The target is an ankyrin repeat domain-containing protein from Pseudoalteromonas, and the sequence used may be only one domain of it. The binder is a nanobody, numbered sequentially along its chain.

Target sequence: MNISGKTELMLSIENLNLDKIKQFIYSEYKSLAIDDEMFKKDSTGRSAIYYAALRGDEDIIWFLLSLLPGTGIFCKRGQLLESKDNQGLTPEEFAQVNGNDKIYKLLCSERMRIEFFE

Starting nanobody: QVQLVESGGGLVQAGGSLRLSCAASGITLDDYNMAWYRQDPGKQRALVARILSDEFKFYDDSVKGRFTISRDNAKNTVHLQMNSLKPEDTAVYYCNAISWKNGREYWGQGTQVTVSS

Modelled complex:
Amino acid sequence: MNISGKTELMLSIENLNLDKIKQFIYSEYKSLAIDDEMFKKDSTGRSAIYYAALRGDEDIIWFLLSLLPGTGIFCKRGQLLESKDNQGLTPEEFAQVNGNDKIYKLLCSERMRIEFFE
Amino acid sequence: QVQLVESGGGLVQAGGSLRLSCAASGITLDDYNMAWYRQDPGKQRALVARILSDEFKFYDDSVKGRFTISRDNAKNTVHLQMNSLKPEDTAVYYCNAISWKNGREYWGQGTQVTVSS
Repeated sequence: MNISGKTELMLSIENLNLDKIKQFIYSEYKSLAIDDEMFKKDSTGRSAIYYAALRGDEDIIWFLLSLLPGTGIFCKRGQLLESKDNQGLTPEEFAQVNGNDKIYKLLCSERMRIEFFE
Repeated sequence: QVQLVESGGGLVQAGGSLRLSCAASGITLDDYNMAWYRQDPGKQRALVARILSDEFKFYDDSVKGRFTISRDNAKNTVHLQMNSLKPEDTAVYYCNAISWKNGREYWGQGTQVTVSS
């Protein structure tokens, strides 16, 4: 973790392709610690999913979301998608203000699916 | 219609072993990350083990070294080999499937595991 509060997972998502992100995760998280790592925030209140949203890569988004359950009261994916950064932006809103409309629609649709199937 | 059906649960004495199976129909597991969850009496479901579509495996620390998750995509099944069972492992065990390509998710109905002291 550096001065900006960026975790190594955030840096890998920012800089690497999906295959290399997977290699990093597999080497660093041999237990279920990856679930907790998904919720750590940088100094701007942004977790790893915000970095994926900025990248605009659907495969990275779905890889990360697929590590978390997306149904019921056990829904860590829903908790992640409803979280807010220090400016009050959710991951989908962050994608939208950064011009990543495809990712905005993906995250919005998944958040709504989670809310309506509970 | 998609179904995940767990089997292999039952009553076993502490120190014993069980092998849980999860059979999928209506989907093929090739693009799915698979997991076993368990629900202790009075608690929320907790992740026990996960096996990704490329077969990389994660385990909760409480079961590491005792449980082994595996998948057989040709038979459309996932297994949990549970060795050195403890009374604390008593729970309903659920199979879970999540597509890493589109997020579709399915759950089984659960199978009871009871470990007597």

The site on the target spanned helical residues, including Y26, I34, D35, S66, L67 and R77, and loop residues such as S31, L32, P69, G70 and T71. All structures and binding effects here were calculated and would need confirming by experiment. Each mutant carried one replacement in the nanobody and was compared with the incumbent, the best design up to that point.

## Mutant 1: G103Q

G103 in CDR3 hydrogen-bonded through its backbone to the target's R77. With glutamine there, predicted affinity fell sharply. The mutant could not be placed reliably, so its contacts are unknown. Glycine may allow a backbone shape or close approach that a larger residue cannot.

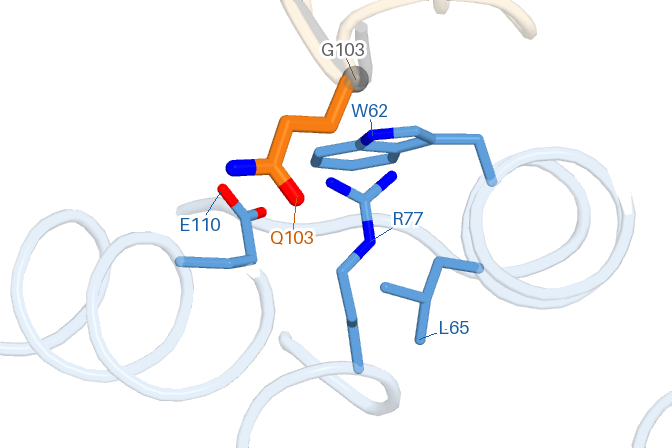
G103Q laid onto the earlier pose near target W62, L65, R77 and E110, with the old side chain gray, the new one orange and target residues blue. Only one of the repeated predictions is pictured each time, with dashes for its possible hydrogen bonds; the text follows the consensus of the predictions, so the two can differ.

## Mutant 2: I98L

I98 in CDR3 lay against the target's S66. The leucine mutant came out far behind in the prediction, with no dependable binding position. The two residues are equal in size, so isoleucine's branching next to the backbone may be what mattered.

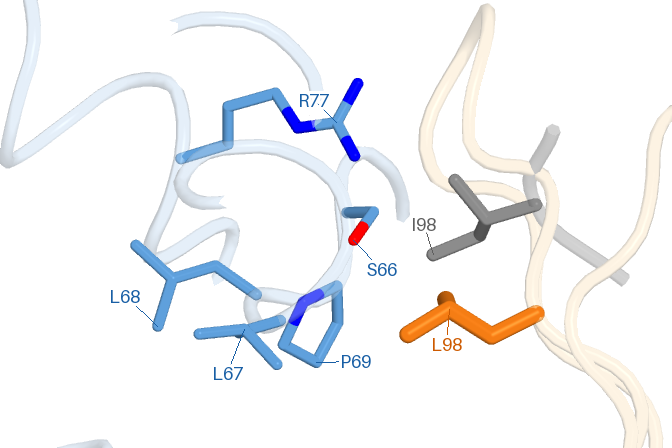
I98L with target S66, L67, L68, P69 and R77.

## Mutant 3: F58Y

The ring of F58, in CDR2, rested on the target's S31 and I34. Adding a hydroxyl was predicted to destabilize the complex severely, and the binding geometry became uncertain. Perhaps the polar tip found neither room nor a partner there.

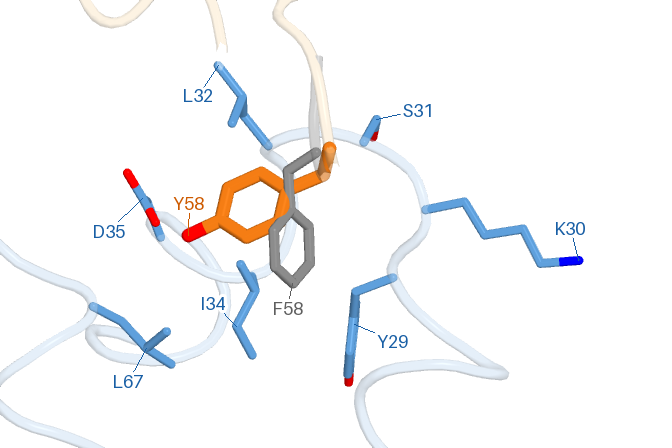
F58Y laid onto the earlier pose, with target Y29, K30, S31, L32, I34, D35 and L67.

## Mutant 4: K101R

K101 in CDR3 only grazed the target's W62. Predicted affinity was essentially unchanged with arginine, and the starting design remained the incumbent. Arginine made the same marginal contact, while the nanobody's F58 lost touch with target S31. Swapping positive side chains at the interface edge apparently mattered little.

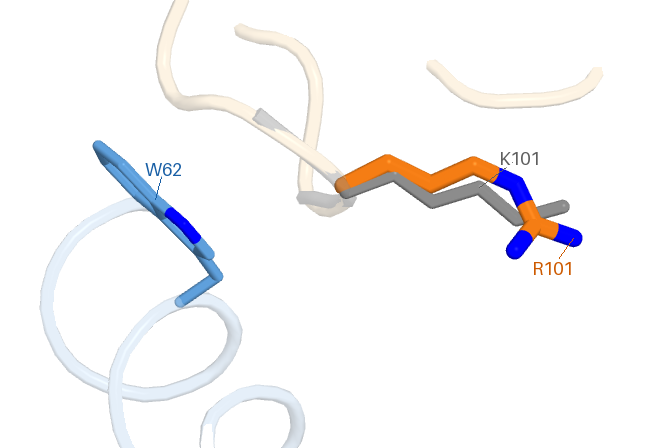
K101R with target W62.

## Mutant 5: S99N

S99 in CDR3 sat at the fringe of the target's S66. The asparagine mutant outperformed the start in silico and became the incumbent. N99 was just as peripheral, but its neighbor W100 now reached target L18 and F63. The benefit may have been indirect, through the shape of the loop.

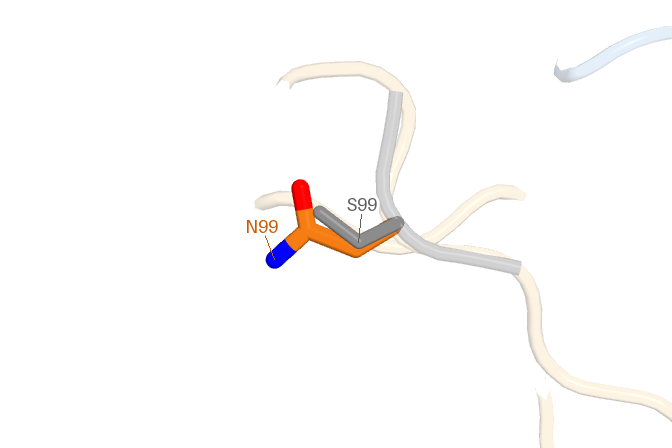
S99N, with no target residue near enough to be drawn.

## Mutant 6: E105D

E105 in CDR3 lay along the target's P69 and G70, hydrogen-bonding to the backbone of G70 and T71 and to the T71 side chain. Predicted affinity rose with aspartate, and E105D was carried forward alongside S99N.

D105 kept those hydrogen bonds and nestled against G70 and T71. The nanobody's W107 shifted its packing from T71 to P69, while its Q44 and F58 met target F74 and Y26, respectively. The shorter acid probably let the target loop sit more snugly.

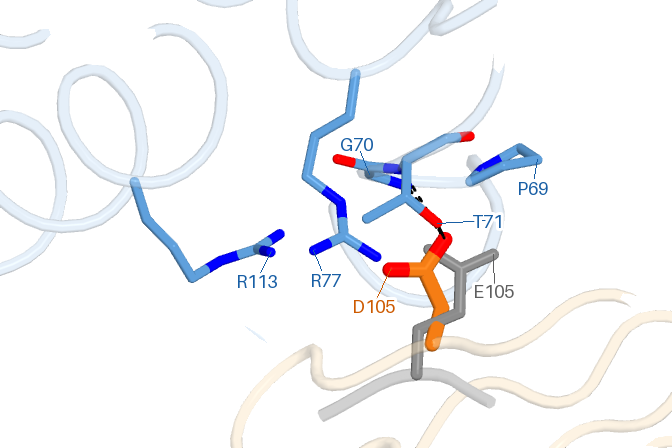
E105D with target P69, G70, T71, R77 and R113.

## Mutant 7: F56A

F56 in CDR2 leaned on the target's Y26. Trimming it to alanine lowered predicted affinity. A56 still touched Y26, and the nanobody's F58 picked up target K30 and S31, but a methyl group likely covered the tyrosine less well than a ring.

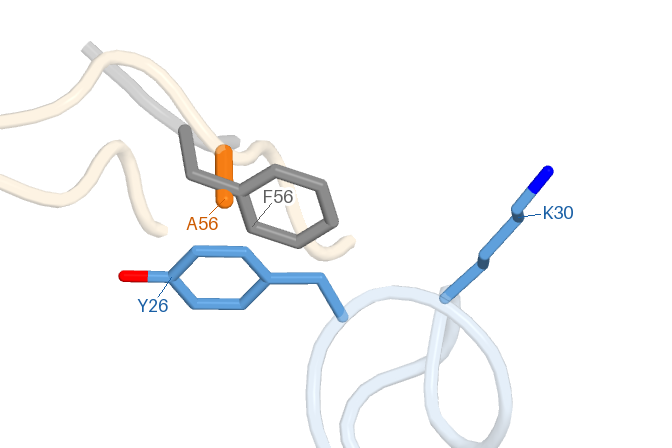
F56A with target Y26 and K30.

## Mutant 8: W100S

W100 in CDR3 rested against the target's F63. Serine was predicted to stabilize the complex, so W100S joined S99N and E105D in the incumbent.

S100 only brushed target W62, F63 and S66. However, the nanobody's N33 gained a hydrogen bond to the S66 backbone, and its L52 reached target L67. Removing the bulky ring may have let these residues settle closer, outweighing the lost contact.

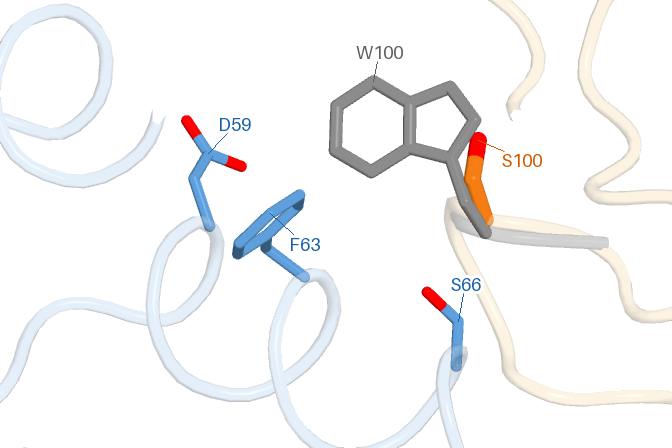
W100S with target D59, F63 and S66.

## Mutant 9: D105S

In this incumbent, D105 hydrogen-bonded to the target's G70 and T71 and also formed a salt bridge with its R113. The serine mutant underperformed badly in silico.

S105 stayed against the loop, with a hydrogen bond to the G70 backbone and one from its own backbone to T71, but the salt bridge was gone. The nanobody's R104 moved away from the like-charged R113, which did not compensate. Together with E105D, this suggested that the position needs a carboxylate, preferably a short one.

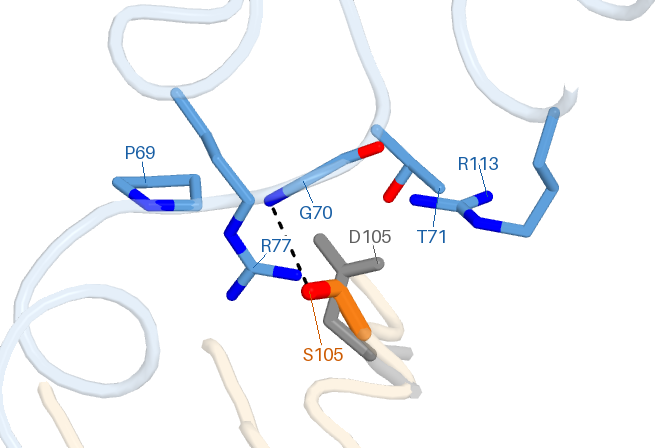
D105S with target P69, G70, T71, R77 and R113.

## Mutant 10: D54Y

D54 in CDR2 touched the target's Y26 and hydrogen-bonded to it. Predicted affinity was lower with tyrosine. Y54 contacted target K22 instead, the nanobody's L52 and F58 also left Y26, and its D105 lost the salt bridge to target R113. The large ring seems to have disturbed the fit around Y26.

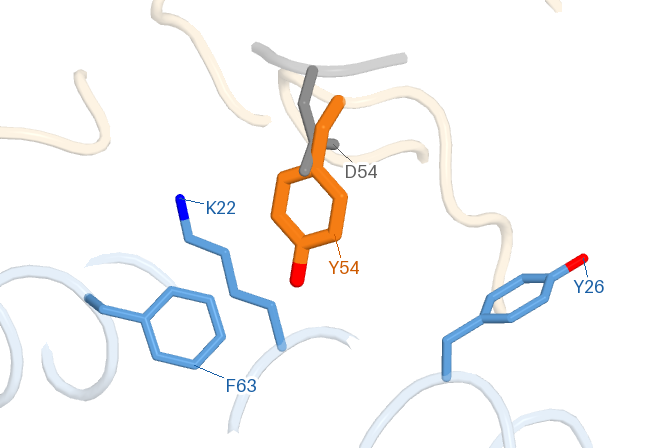
D54Y with target K22, Y26 and F63.

## Mutant 11: L52V

L52 in CDR2 spanned the target's Y26 and L67. With valine, the design came out far behind in the prediction. V52 kept Y26 but no longer reached L67. The nanobody's N33 lost a hydrogen bond to target S66, and its D54 came away from Y26. Leucine's reach probably helped seat both residues.

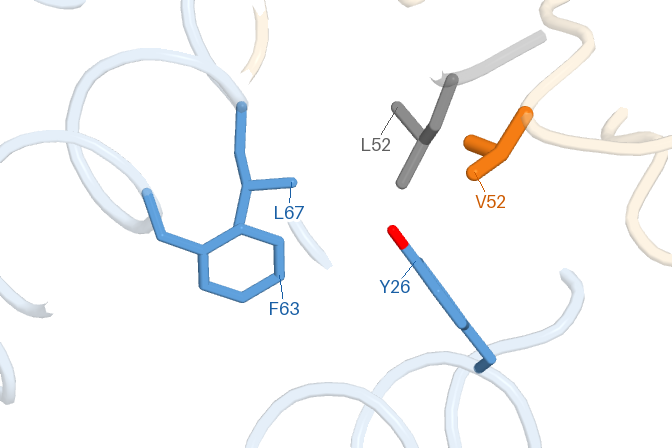
L52V with target Y26, F63 and L67.

## Mutant 12: D54L

This replacement put a similarly sized nonpolar residue in place of D54, the hydrogen-bond partner of target Y26. Predicted affinity fell steeply. L54 touched Y26 but could not hydrogen-bond to it, and the nanobody's F58 lost target I25, Y26 and I34. Both replacements at 54 gave up the hydrogen bond, suggesting that it helped hold CDR2 in position.

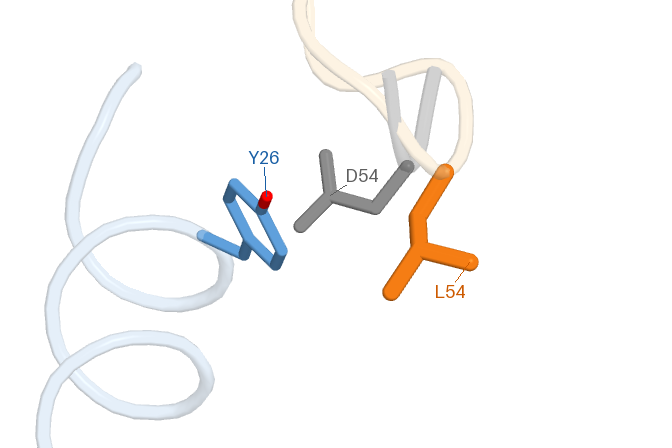
D54L and target Y26, with the old binder laid onto the new pose.

## Mutant 13: R50Y

R50 in CDR2 formed a salt bridge with the target's D35, lay against L67 and hydrogen-bonded to the L67 backbone. Tyrosine was predicted to destabilize the complex greatly. Y50 still touched L67 and hydrogen-bonded to the backbone of S66 and L67, but the D35 salt bridge vanished, as did the one between nanobody D105 and target R113. Neutral hydrogen bonds apparently could not replace the charge pairing.

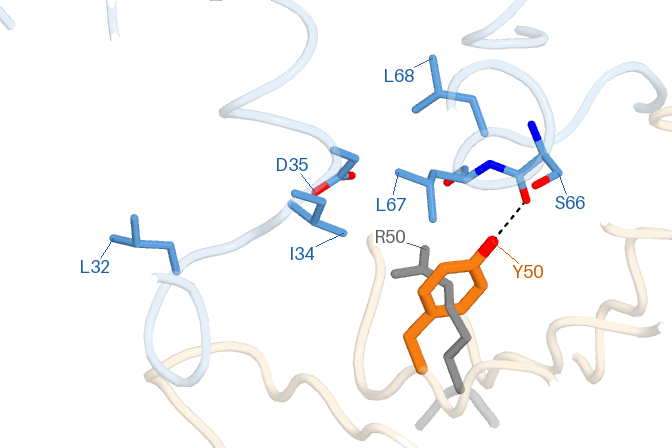
R50Y with target L32, I34, D35, S66, L67 and L68.

## Mutant 14: N96D

N96, at the base of CDR3, made only glancing contact with the target's P69. The aspartate mutant underperformed the incumbent in silico. D96 was equally marginal, and the nanobody's F58 lost target I25. The contacts do not clearly explain the result, though an unpaired charge may have been costly.

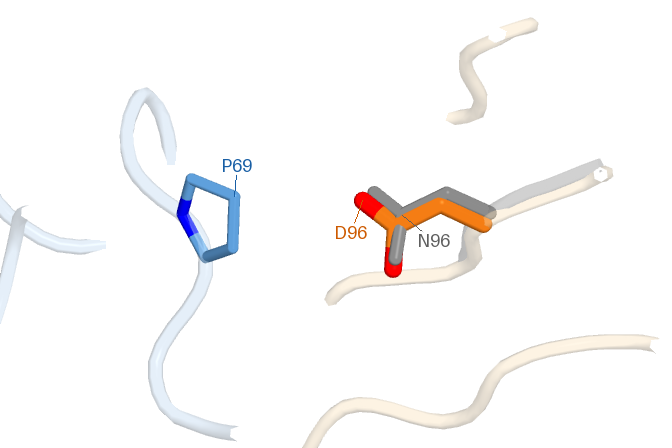
N96D with target P69.

## Mutant 15: L52P

Proline took the place of L52, which linked the target's Y26 and L67. Predicted affinity was much lower. As with valine, L67 was out of reach and the nanobody's D54 lost Y26, and this time its F58 also left target I25. Insufficient length fits both results, and proline may additionally have strained the backbone.

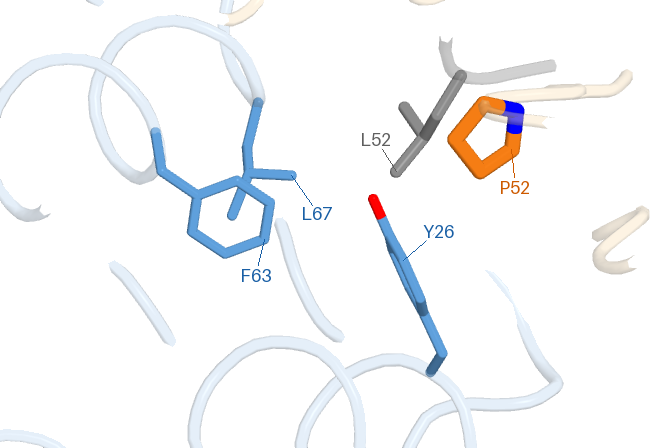
L52P with target Y26, F63 and L67.

## Mutant 16: R50I

Isoleucine replaced R50, the partner of the target's D35 and L67. This mutant came out far behind in the prediction. I50 merely skimmed target L32, and the salt bridge from nanobody D105 to target R113 was again lost. Neither uncharged residue tried at 50 could pair with D35, the likely common cause.

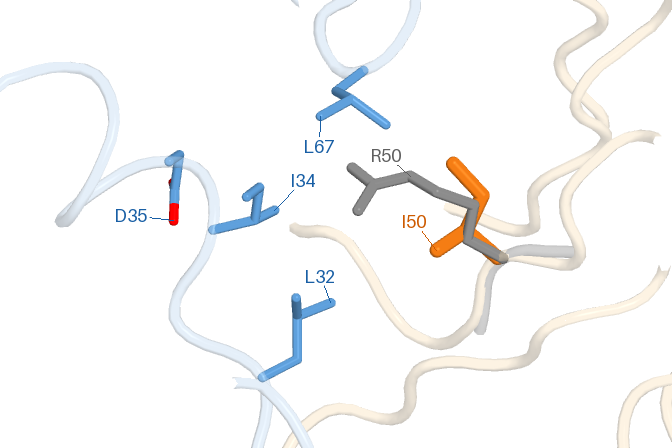
R50I with target L32, I34, D35 and L67.

## The resulting design

The best design overall was mutant 8, carrying S99N, W100S and E105D, all in CDR3. Its predicted affinity was far higher than the start's, and its interface was modelled with confidence.

Final nanobody: QVQLVESGGGLVQAGGSLRLSCAASGITLDDYNMAWYRQDPGKQRALVARILSDEFKFYDDSVKGRFTISRDNAKNTVHLQMNSLKPEDTAVYYCNAINSKNGRDYWGQGTQVTVSS

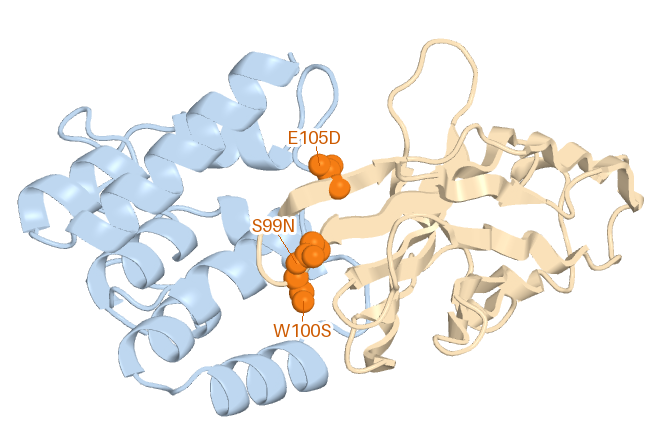
The whole final complex, with the target pale blue, the binder pale orange and side chains that differ from the start as orange spheres.

## What the target wants

In CDR2, the predictions favored arginine at 50 to pair with target D35, leucine at 52 to span target Y26 and L67, and aspartate at 54 to hydrogen-bond to Y26. They also favored phenylalanine at 56 and 58, the latter against target I25, Y26, Y29 and I34.

In CDR3, they favored isoleucine at 98 against target S66 and P69, glycine at 103 beside target R77, and aspartate at 105 for target G70, T71 and R113. Asparagine was preferred to serine at 99, and serine to tryptophan at 100, while lysine and arginine served equally at 101. The nanobody's N33, L47, D60 and W107 also made contacts but were never varied.

The predictions argued against removing the charges at 50, 54 or 105, shortening 52 or 56, enlarging 103, or placing an acid at 96. Even the conservative I98L and F58Y carried large predicted costs, so side-chain shape appeared to matter as much as chemical class.